# Substitutions in a minibinder against Immunity protein 22

The target is Immunity protein 22 from Mucilaginibacter.

Target sequence: MDYTITPYESLGNISLGLHRNEIRELLKEPYTEFYRSESSKAPIDFYVDLGLLINYEENFLCEAIEIVKPANPILFTIELLNLPYASVEEQIADWDDGLKIMSTGFTSYKFGVGVYAPNRDDSPNEISESVIVFKKGYYD

Starting binder sequence: GVNIRISYEDYINNPEGFQAKVAALQDIISSPESSPEDRKEAASLLKGLLIYVKNEPHFGKKN

This is the structural model for those sequences.
């Protein structure tokens, strides 16, 4: 399913800052849950058929979404999980001269998006493994 | 439903406890006594957990 990223705002119709209950009603899909720590109140929800892992603050407001296939996250017109990693990095770098490039992918703090490509050094034309979209302040 | 509470913190700090919970999920998946619904739920949970533990070194917040 195609999910247009609106930087710092949403993934498709899933707004960052929505309550967990609102996301469940919006998606209406099977999900499983696990936790960051034993003391966490808020889980991580994995929507297996959509390819979405929803991360919440302790108040159950969505703070980040991690995205894998079969989801198709799109930033502007760039299909982040359907193009070679090197092509994605190059195109995003044209829009973000502050792009933080690492051995395992990149983070765009301008657009609130990260891409995980663990094999980029050896296989730069492989498709990336996952994407994160995150709210303002997520990494502060 | 599947009533296994599992955490990323266990993966990092308590590998034996984490492995025991993974084994419990695998037992649900392979047991002929599991309902199809519970088997699917356990498989989905394990898949999501394995994706998350792989991603978290790269996407995780610093604490």
């Amino acid at each position: 399913m195609d999910y247009t990223i609106t930087p710092y705002e949403s993934l498709g119709n899933i707004s960052l800052g929505l309550h967990r209950n609102e996301i469940r009603e919006l998606l209406k899909e099977p999900y499983t849950e696990f936790y960051r720590s034993e003391s966490s109140k808020a889980p991580i929800d994995f929507y297996v058929d959509l390819g979405l892992l929803i991360n919440y603050e302790e108040n159950f407001l969505c703070e980040a979404i991690e995205i894998v296939k079969p989801a198709n996250p799109i930033l502007f017109t760039i299909e982040l999980l359907n193009l070679p990693y090197a092509s994605v990095e190059e195109q995003i770098a044209d829009w973000d001269d502050g792009l933080k490039i690492m051995s395992t992918g990149f983070t765009s703090y301008k657009f609130g998006v990260g891409v995980y490509a663990p094999n980029r050094d050896d296989s730069p034309n492989e498709i990336s493994e996952s994407v994160i979209v995150f709210k303002k302040g997520y990494y502060d | 439903g599947v009533n296994i509470r599992i955490s990323y913190e266990d993966y990092i700090n308590n590998p034996e406890g984490f492995q025991a919970k993974v084994a419990a999920l695998q037992d649900i998946i392979s047991s002929p006594e599991s309902s199809p619904e519970d088997r699917k739920e356990a498989a989905s949970l394990l898949k999501g957990l394995l994706i998350y533990v792989k991603n978290e070194p790269h996407f995780g917040k610093k604490n």

All structures and binding changes here are computational predictions, not measurements.

## 1. Position 58

The binder's His58, in helix 3, hydrogen-bonds to target Thr104 and rests against Thr104 and Tyr116. What follows from changing histidine 58 to phenylalanine?

Result: Predicted affinity rises, and this candidate becomes the running best. Phe58 gives up the hydrogen bond but keeps both neighbours and adds target Met102, Gly105 and Phe106. Broader nonpolar contact probably outweighs the lost bond.

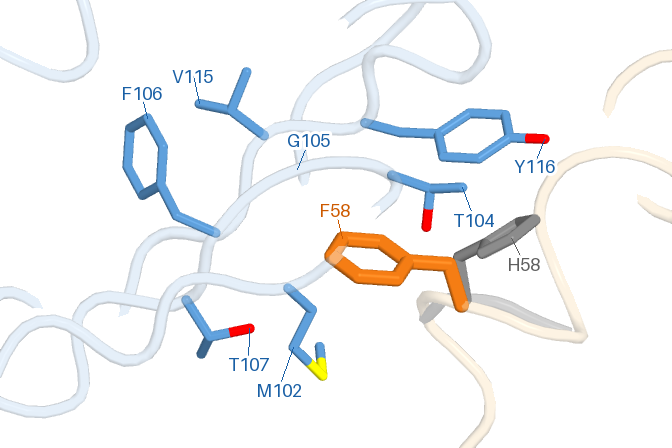
Histidine 58 (gray) to phenylalanine (orange), with target residues in blue, including Met102, Thr104, Phe106 and Tyr116. Each close-up shows one of several predicted models, with close polar atoms joined by dashes; some don't hold up in repeat predictions, and the text doesn't count them.

## 2. Position 61

Lys61, in the binder's tail, forms a salt bridge with target Glu63 and lies against Tyr138. How does lysine 61 to glutamate fare?

Result: The substitution is predicted to be deleterious, so Lys61 stays. Glu61 loses both contacts and only grazes target Tyr139. A negative charge is probably unwelcome beside the target's Glu63.

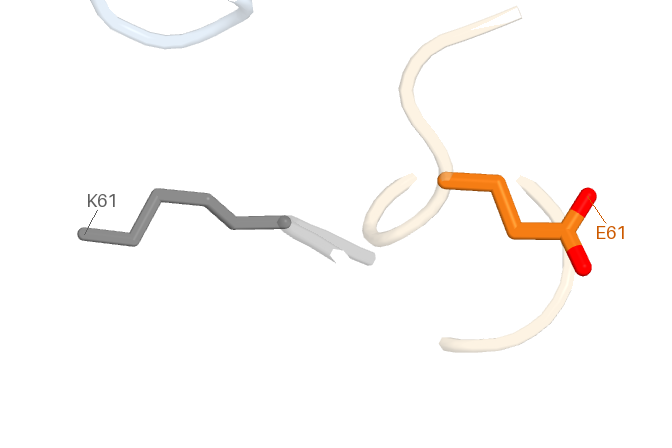
Lysine 61 to glutamate, with the old binder overlaid on the new pose and no target residue near enough to draw.

## 3. Position 54

In helix 3, the binder's Lys54 touches target Glu129 and forms a salt bridge with it. What is the effect of lysine 54 to aspartate?

Result: The change is predicted to be neutral and is not kept. Asp54 puts a like charge near target Glu129, but contacts Tyr116 and makes a backbone hydrogen bond to it. These contacts may offset the lost bridge, or the bridge may contribute little.

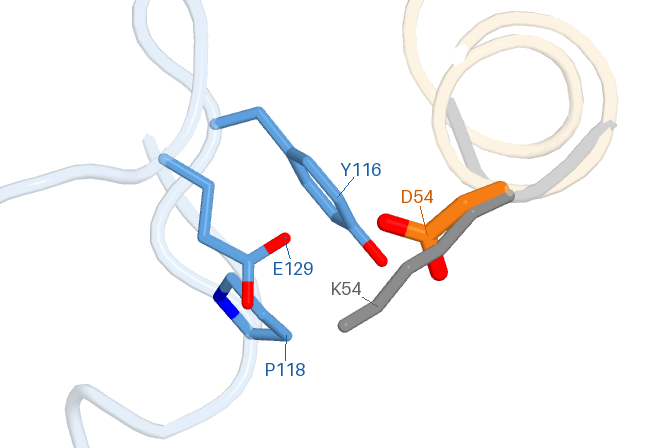
Lysine 54 to aspartate, beside target Tyr116, Pro118 and Glu129.

## 4. Positions 7 and 63

Ser7, in the binder's opening loop, sits against target Tyr35 and Ser37, while the binder's last residue, Asn63, brushes target Asp140. What happens with serine 7 to leucine plus asparagine 63 to tyrosine?

Result: The modelled interaction gets much weaker, and both substitutions are dropped. Leu7 adds contact with target Glu38, Tyr63 finds no stable partner, and binder Arg5 loses its hydrogen bond to the Glu38 backbone. Leucine may crowd the loop, though either substitution could be responsible.

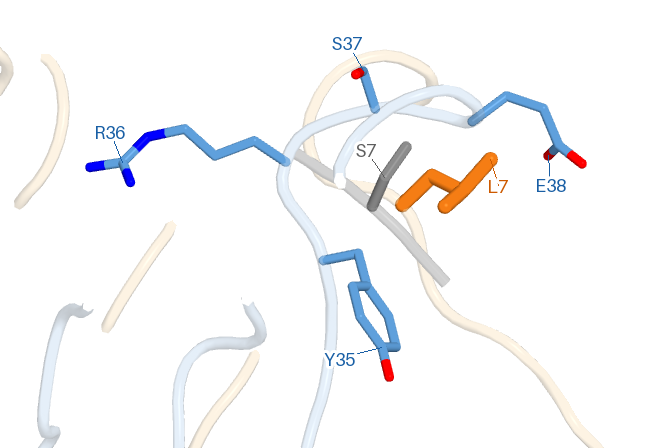
Serine 7 to leucine, with target Tyr35, Arg36, Ser37 and Glu38.

## 5. Position 21

From helix 2, the binder's Lys21 makes a salt bridge to target Glu38. How does lysine 21 to tyrosine compare with the running best?

Result: This candidate is predicted to bind far worse and is set aside. Tyr21 has no lasting contact with the target, and binder Ser7 loses its contact with target Tyr35. The charge pair probably helps hold this target loop against the binder.

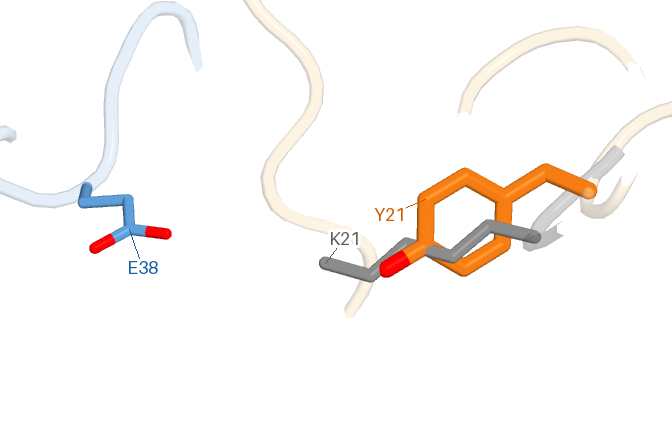
Lysine 21 to tyrosine, shown with target Glu38.

## 6. Positions 9 and 47

The binder's Glu9, in helix 1, touches target Ser37 and hydrogen-bonds to the backbones of Arg36 and Glu38. Binder Lys47, in helix 3, leans on target Phe46. What comes of glutamate 9 to lysine together with lysine 47 to methionine?

Result: Predicted affinity falls sharply, and neither is kept. Met47 still meets target Phe46, but Lys9 loses the bond to the target's Glu38 backbone. Binder Ser7 and Tyr52 also part from target Tyr35 and Leu53, respectively. Lysine's side chain cannot accept a hydrogen bond, which is a plausible cause, although the substitutions are not tested separately.

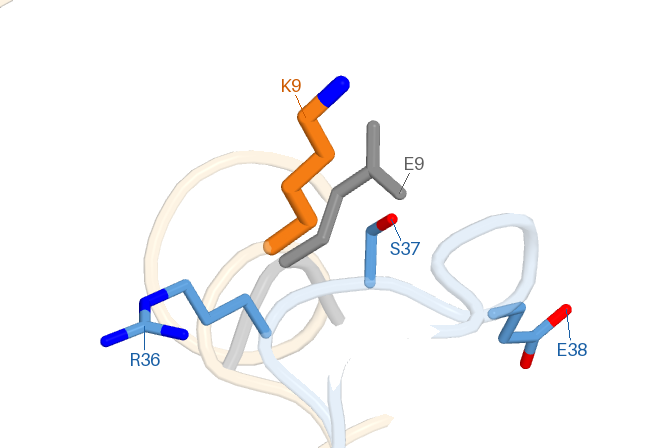
Glutamate 9 to lysine, next to target Arg36, Ser37 and Glu38.

## 7. Position 8

In helix 1, binder Tyr8 lies against target Arg36 and forms backbone-to-backbone hydrogen bonds with Tyr35 and Arg36. What does tyrosine 8 to glutamate do?

Result: It is predicted to be damaging, so Tyr8 remains. Glu8 still touches target Arg36, but loses the backbone bond to it and gains no salt bridge. The aromatic ring may help keep the two backbones aligned.

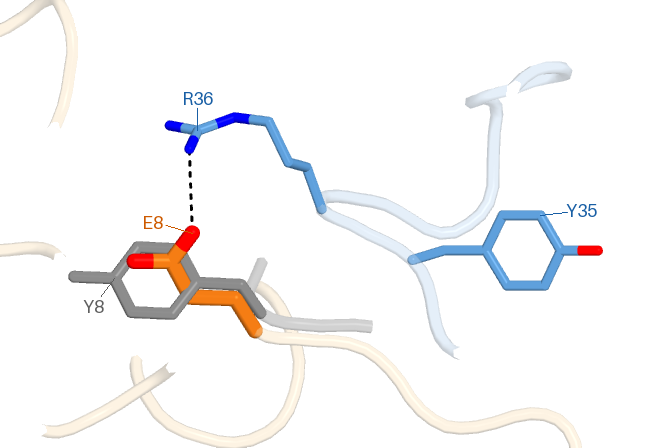
Tyrosine 8 to glutamate, alongside target Tyr35 and Arg36.

## 8. Positions 10 and 61

Binder Asp10, in helix 1, sits near the like charge of target Glu38, and binder Lys61 engages target Glu63 and Tyr138. How does the pairing of aspartate 10 to threonine and lysine 61 to leucine fare?

Result: The pair is predicted to be strongly deleterious, and the running best stands. Thr10 hydrogen-bonds to target Glu38, while Leu61 loses both partners and only skims target Tyr139. Losing the positive charge at 61 is a likely cause, consistent with candidate 2, but threonine may contribute.

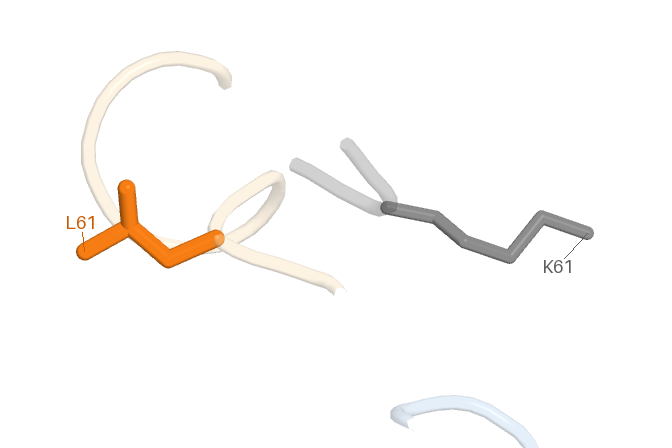
Lysine 61 to leucine, with the old binder superimposed on the new pose and no target residue within drawing range.

## 9. Position 55

In the running best, Asn55 of helix 3 hydrogen-bonds to target Ser130. What is the effect of asparagine 55 to serine?

Result: The modelled interaction gets stronger, and Ser55 joins Phe58 in the running best. Serine hydrogen-bonds to target Glu66 and touches Tyr116, and binder Glu56 no longer lies close to Glu66. The smaller side chain may let the helix settle with less charge repulsion.

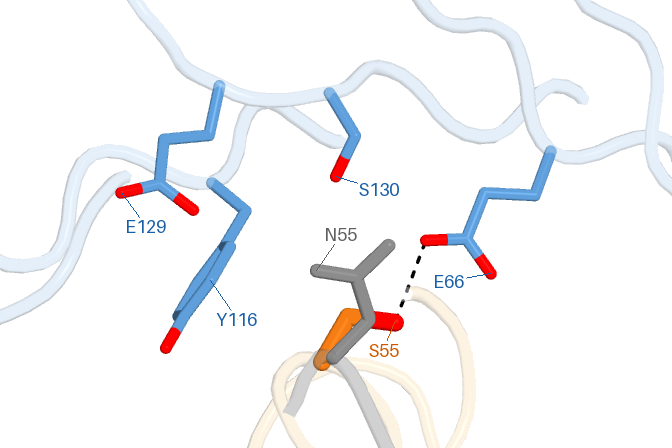
Asparagine 55 to serine, among target Glu66, Tyr116, Glu129 and Ser130.

## 10. Positions 6 and 58

Ile6, in the binder's opening loop, pairs its backbone with that of target Tyr35. Binder Phe58 covers the target patch around Met102, Phe106 and Tyr116. What happens with isoleucine 6 to leucine and phenylalanine 58 to methionine?

Result: Predicted affinity falls, so neither is carried forward. Both new residues keep the same partners, though binder Tyr52 loses touch with target Leu53. The contacts do not clearly explain the drop or show which substitution causes it.

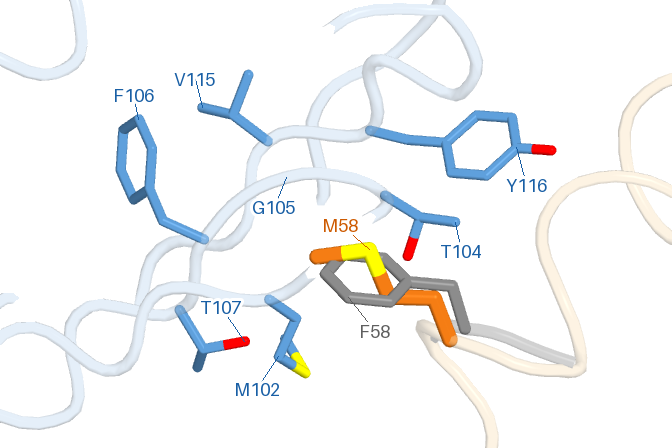
Phenylalanine 58 to methionine, with target residues including Met102, Thr104, Phe106 and Tyr116.

## 11. Position 61

Binder Lys61 still pairs with target Glu63 and rests on Tyr138. How does lysine 61 to arginine compare?

Result: Arginine is predicted to be tolerated, without a clear gain, and lysine stays. Arg61 bridges to target Glu66 instead and contacts Ile132 and Tyr138, while approaching the like charge of Arg36. Together with candidates 2 and 8, this suggests that positive charge matters more than the exact acidic partner.

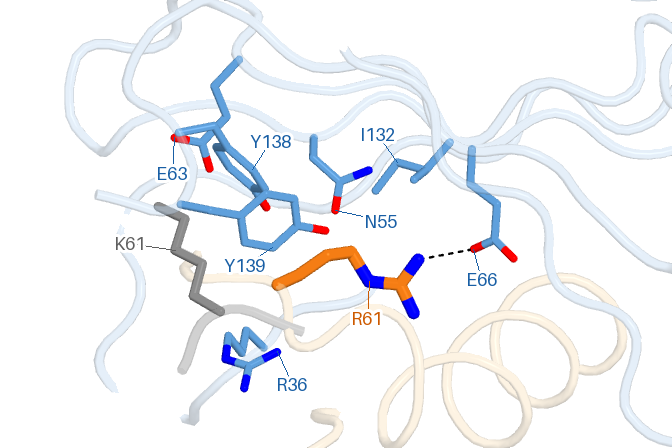
Lysine 61 to arginine, with target residues including Arg36, Glu63, Glu66, Ile132 and Tyr138.

## 12. Position 5

Arg5, in the binder's opening loop, lies along target Tyr35 and hydrogen-bonds to the backbones of Glu38 and Ser40. What follows from arginine 5 to methionine?

Result: The candidate is predicted to bind worse, and Arg5 is retained. Met5 preserves the contact with target Tyr35, but its side chain cannot donate hydrogen bonds, which probably accounts for the loss.

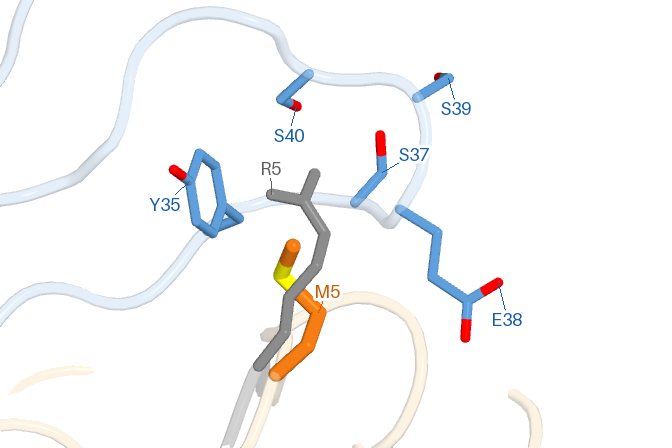
Arginine 5 to methionine, near target Tyr35 and Ser37 through Ser40.

## 13. Positions 10 and 49

Binder Asp10 lies near target Glu38, and binder Leu49, in helix 3, contacts target Phe34. What comes of aspartate 10 to glutamate with leucine 49 to isoleucine?

Result: The pair is predicted to be beneficial, and both enter the running best. Glu10 now touches target Glu38 despite their shared charge, while Ile49 stays on Phe34. Longer reach at 10 or a better fit at 49 could be responsible, so neither gets sole credit.

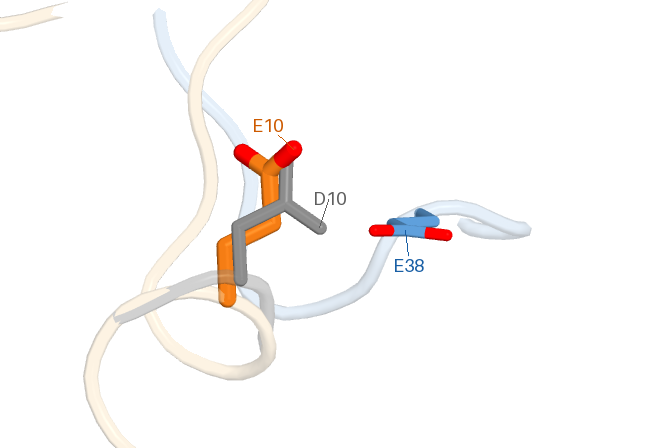
Aspartate 10 to glutamate, beside target Glu38.

## 14. Position 41

The binder's Glu41, in helix 3, makes only glancing contact with target Thr32. What does glutamate 41 to glutamine do?

Result: Predicted affinity is essentially unchanged, and Glu41 stays. Gln41 meets target Thr32 just as lightly, so charge at this edge of the interface seems to matter little.

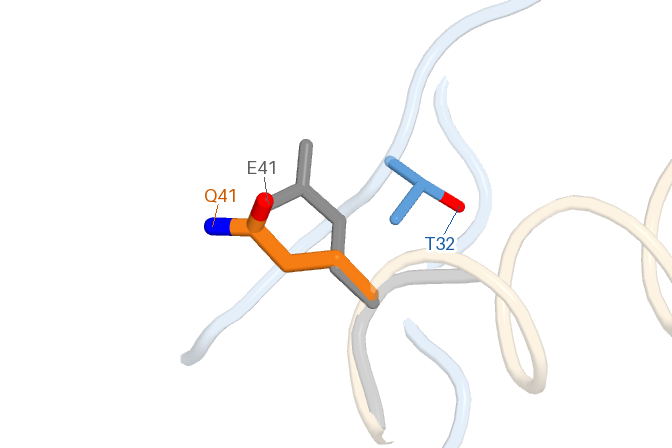
Glutamate 41 to glutamine, shown with target Thr32.

## 15. Position 59

Binder Phe59, in helix 3, nestles among target Glu66, Gly114 to Tyr116 and Ser130 to Ile132, with a backbone hydrogen bond to Tyr139. How does phenylalanine 59 to leucine fare?

Result: The substitution is predicted to be neutral and is not adopted. Leu59 keeps the backbone bond, but its packing narrows to target Glu66, Tyr116 and Ile132. Those may be sufficient, or new contacts from binder Lys61 to target Arg36 and Glu63 may compensate.

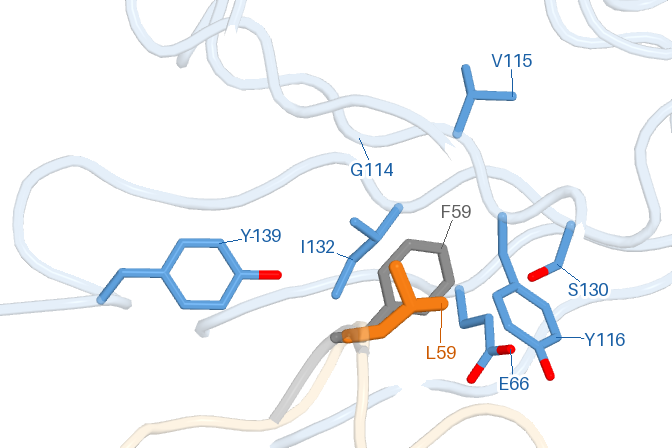
Phenylalanine 59 to leucine, with target residues including Glu66, Tyr116, Ile132 and Tyr139.

## 16. Position 52

In helix 3, binder Tyr52 sits against target Phe34, Ile44 and Leu53 and hydrogen-bonds to Arg36. What is the effect of tyrosine 52 to aspartate?

Result: It is predicted to be highly damaging, so Tyr52 remains. Asp52 keeps target Phe34 and gains a salt bridge with Arg36, but loses Ile44 and Leu53 and lies near the negative Glu66. The bridge apparently cannot repay the lost hydrophobic contact and added repulsion.

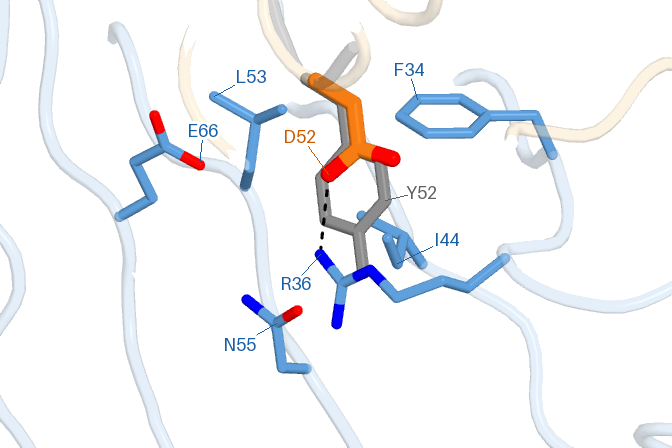
Tyrosine 52 to aspartate, with target residues including Phe34, Arg36, Ile44, Leu53 and Glu66.

## The final design

Candidate 13 is the overall best and is predicted to bind far better than the start. It carries histidine 58 to phenylalanine, asparagine 55 to serine, aspartate 10 to glutamate and leucine 49 to isoleucine.

Final binder sequence: GVNIRISYEEYINNPEGFQAKVAALQDIISSPESSPEDRKEAASLLKGILIYVKSEPFFGKKN

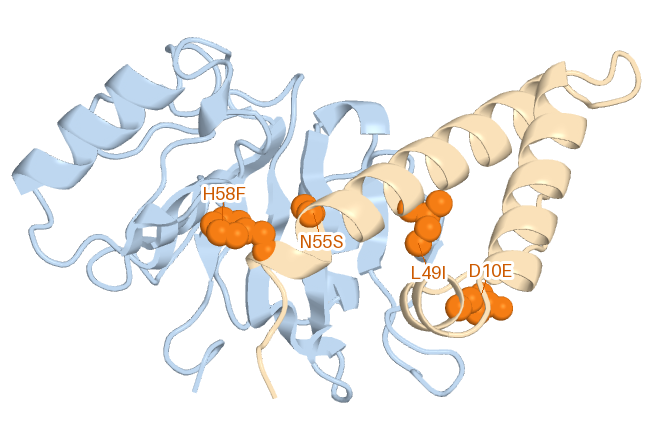
The final complex, with the target pale blue, the binder pale orange and side chains that differ from the start as orange spheres.

## What this target wants from a binder

Along binder helix 3, the predictions favor tyrosine at 52 against target Phe34, Ile44 and Leu53, phenylalanine at 58 on the patch around Met102 and Tyr116, and a small polar serine at 55 facing Glu66. Binder position 59 accepts either phenylalanine or leucine.

Along the target's Tyr35 to Ser40 loop, they favor backbone pairing supported by binder Arg5 as a hydrogen-bond donor, aromatic Tyr8, and positive Lys21 opposite target Glu38. Binder position 61 does best with lysine or arginine, reaching target Glu63 or Glu66. Support for binder Ser7, Glu9, Glu10 and Ile49 comes only from paired substitutions.

The predictions argue against acidic residues at binder positions 8, 52 and 61, and against giving up the polar contacts at 5 and 21. The charge changes tried at 41 and 54 are predicted to be neutral, the latter despite a lost salt bridge, so each charge pair needs judging in its own surroundings.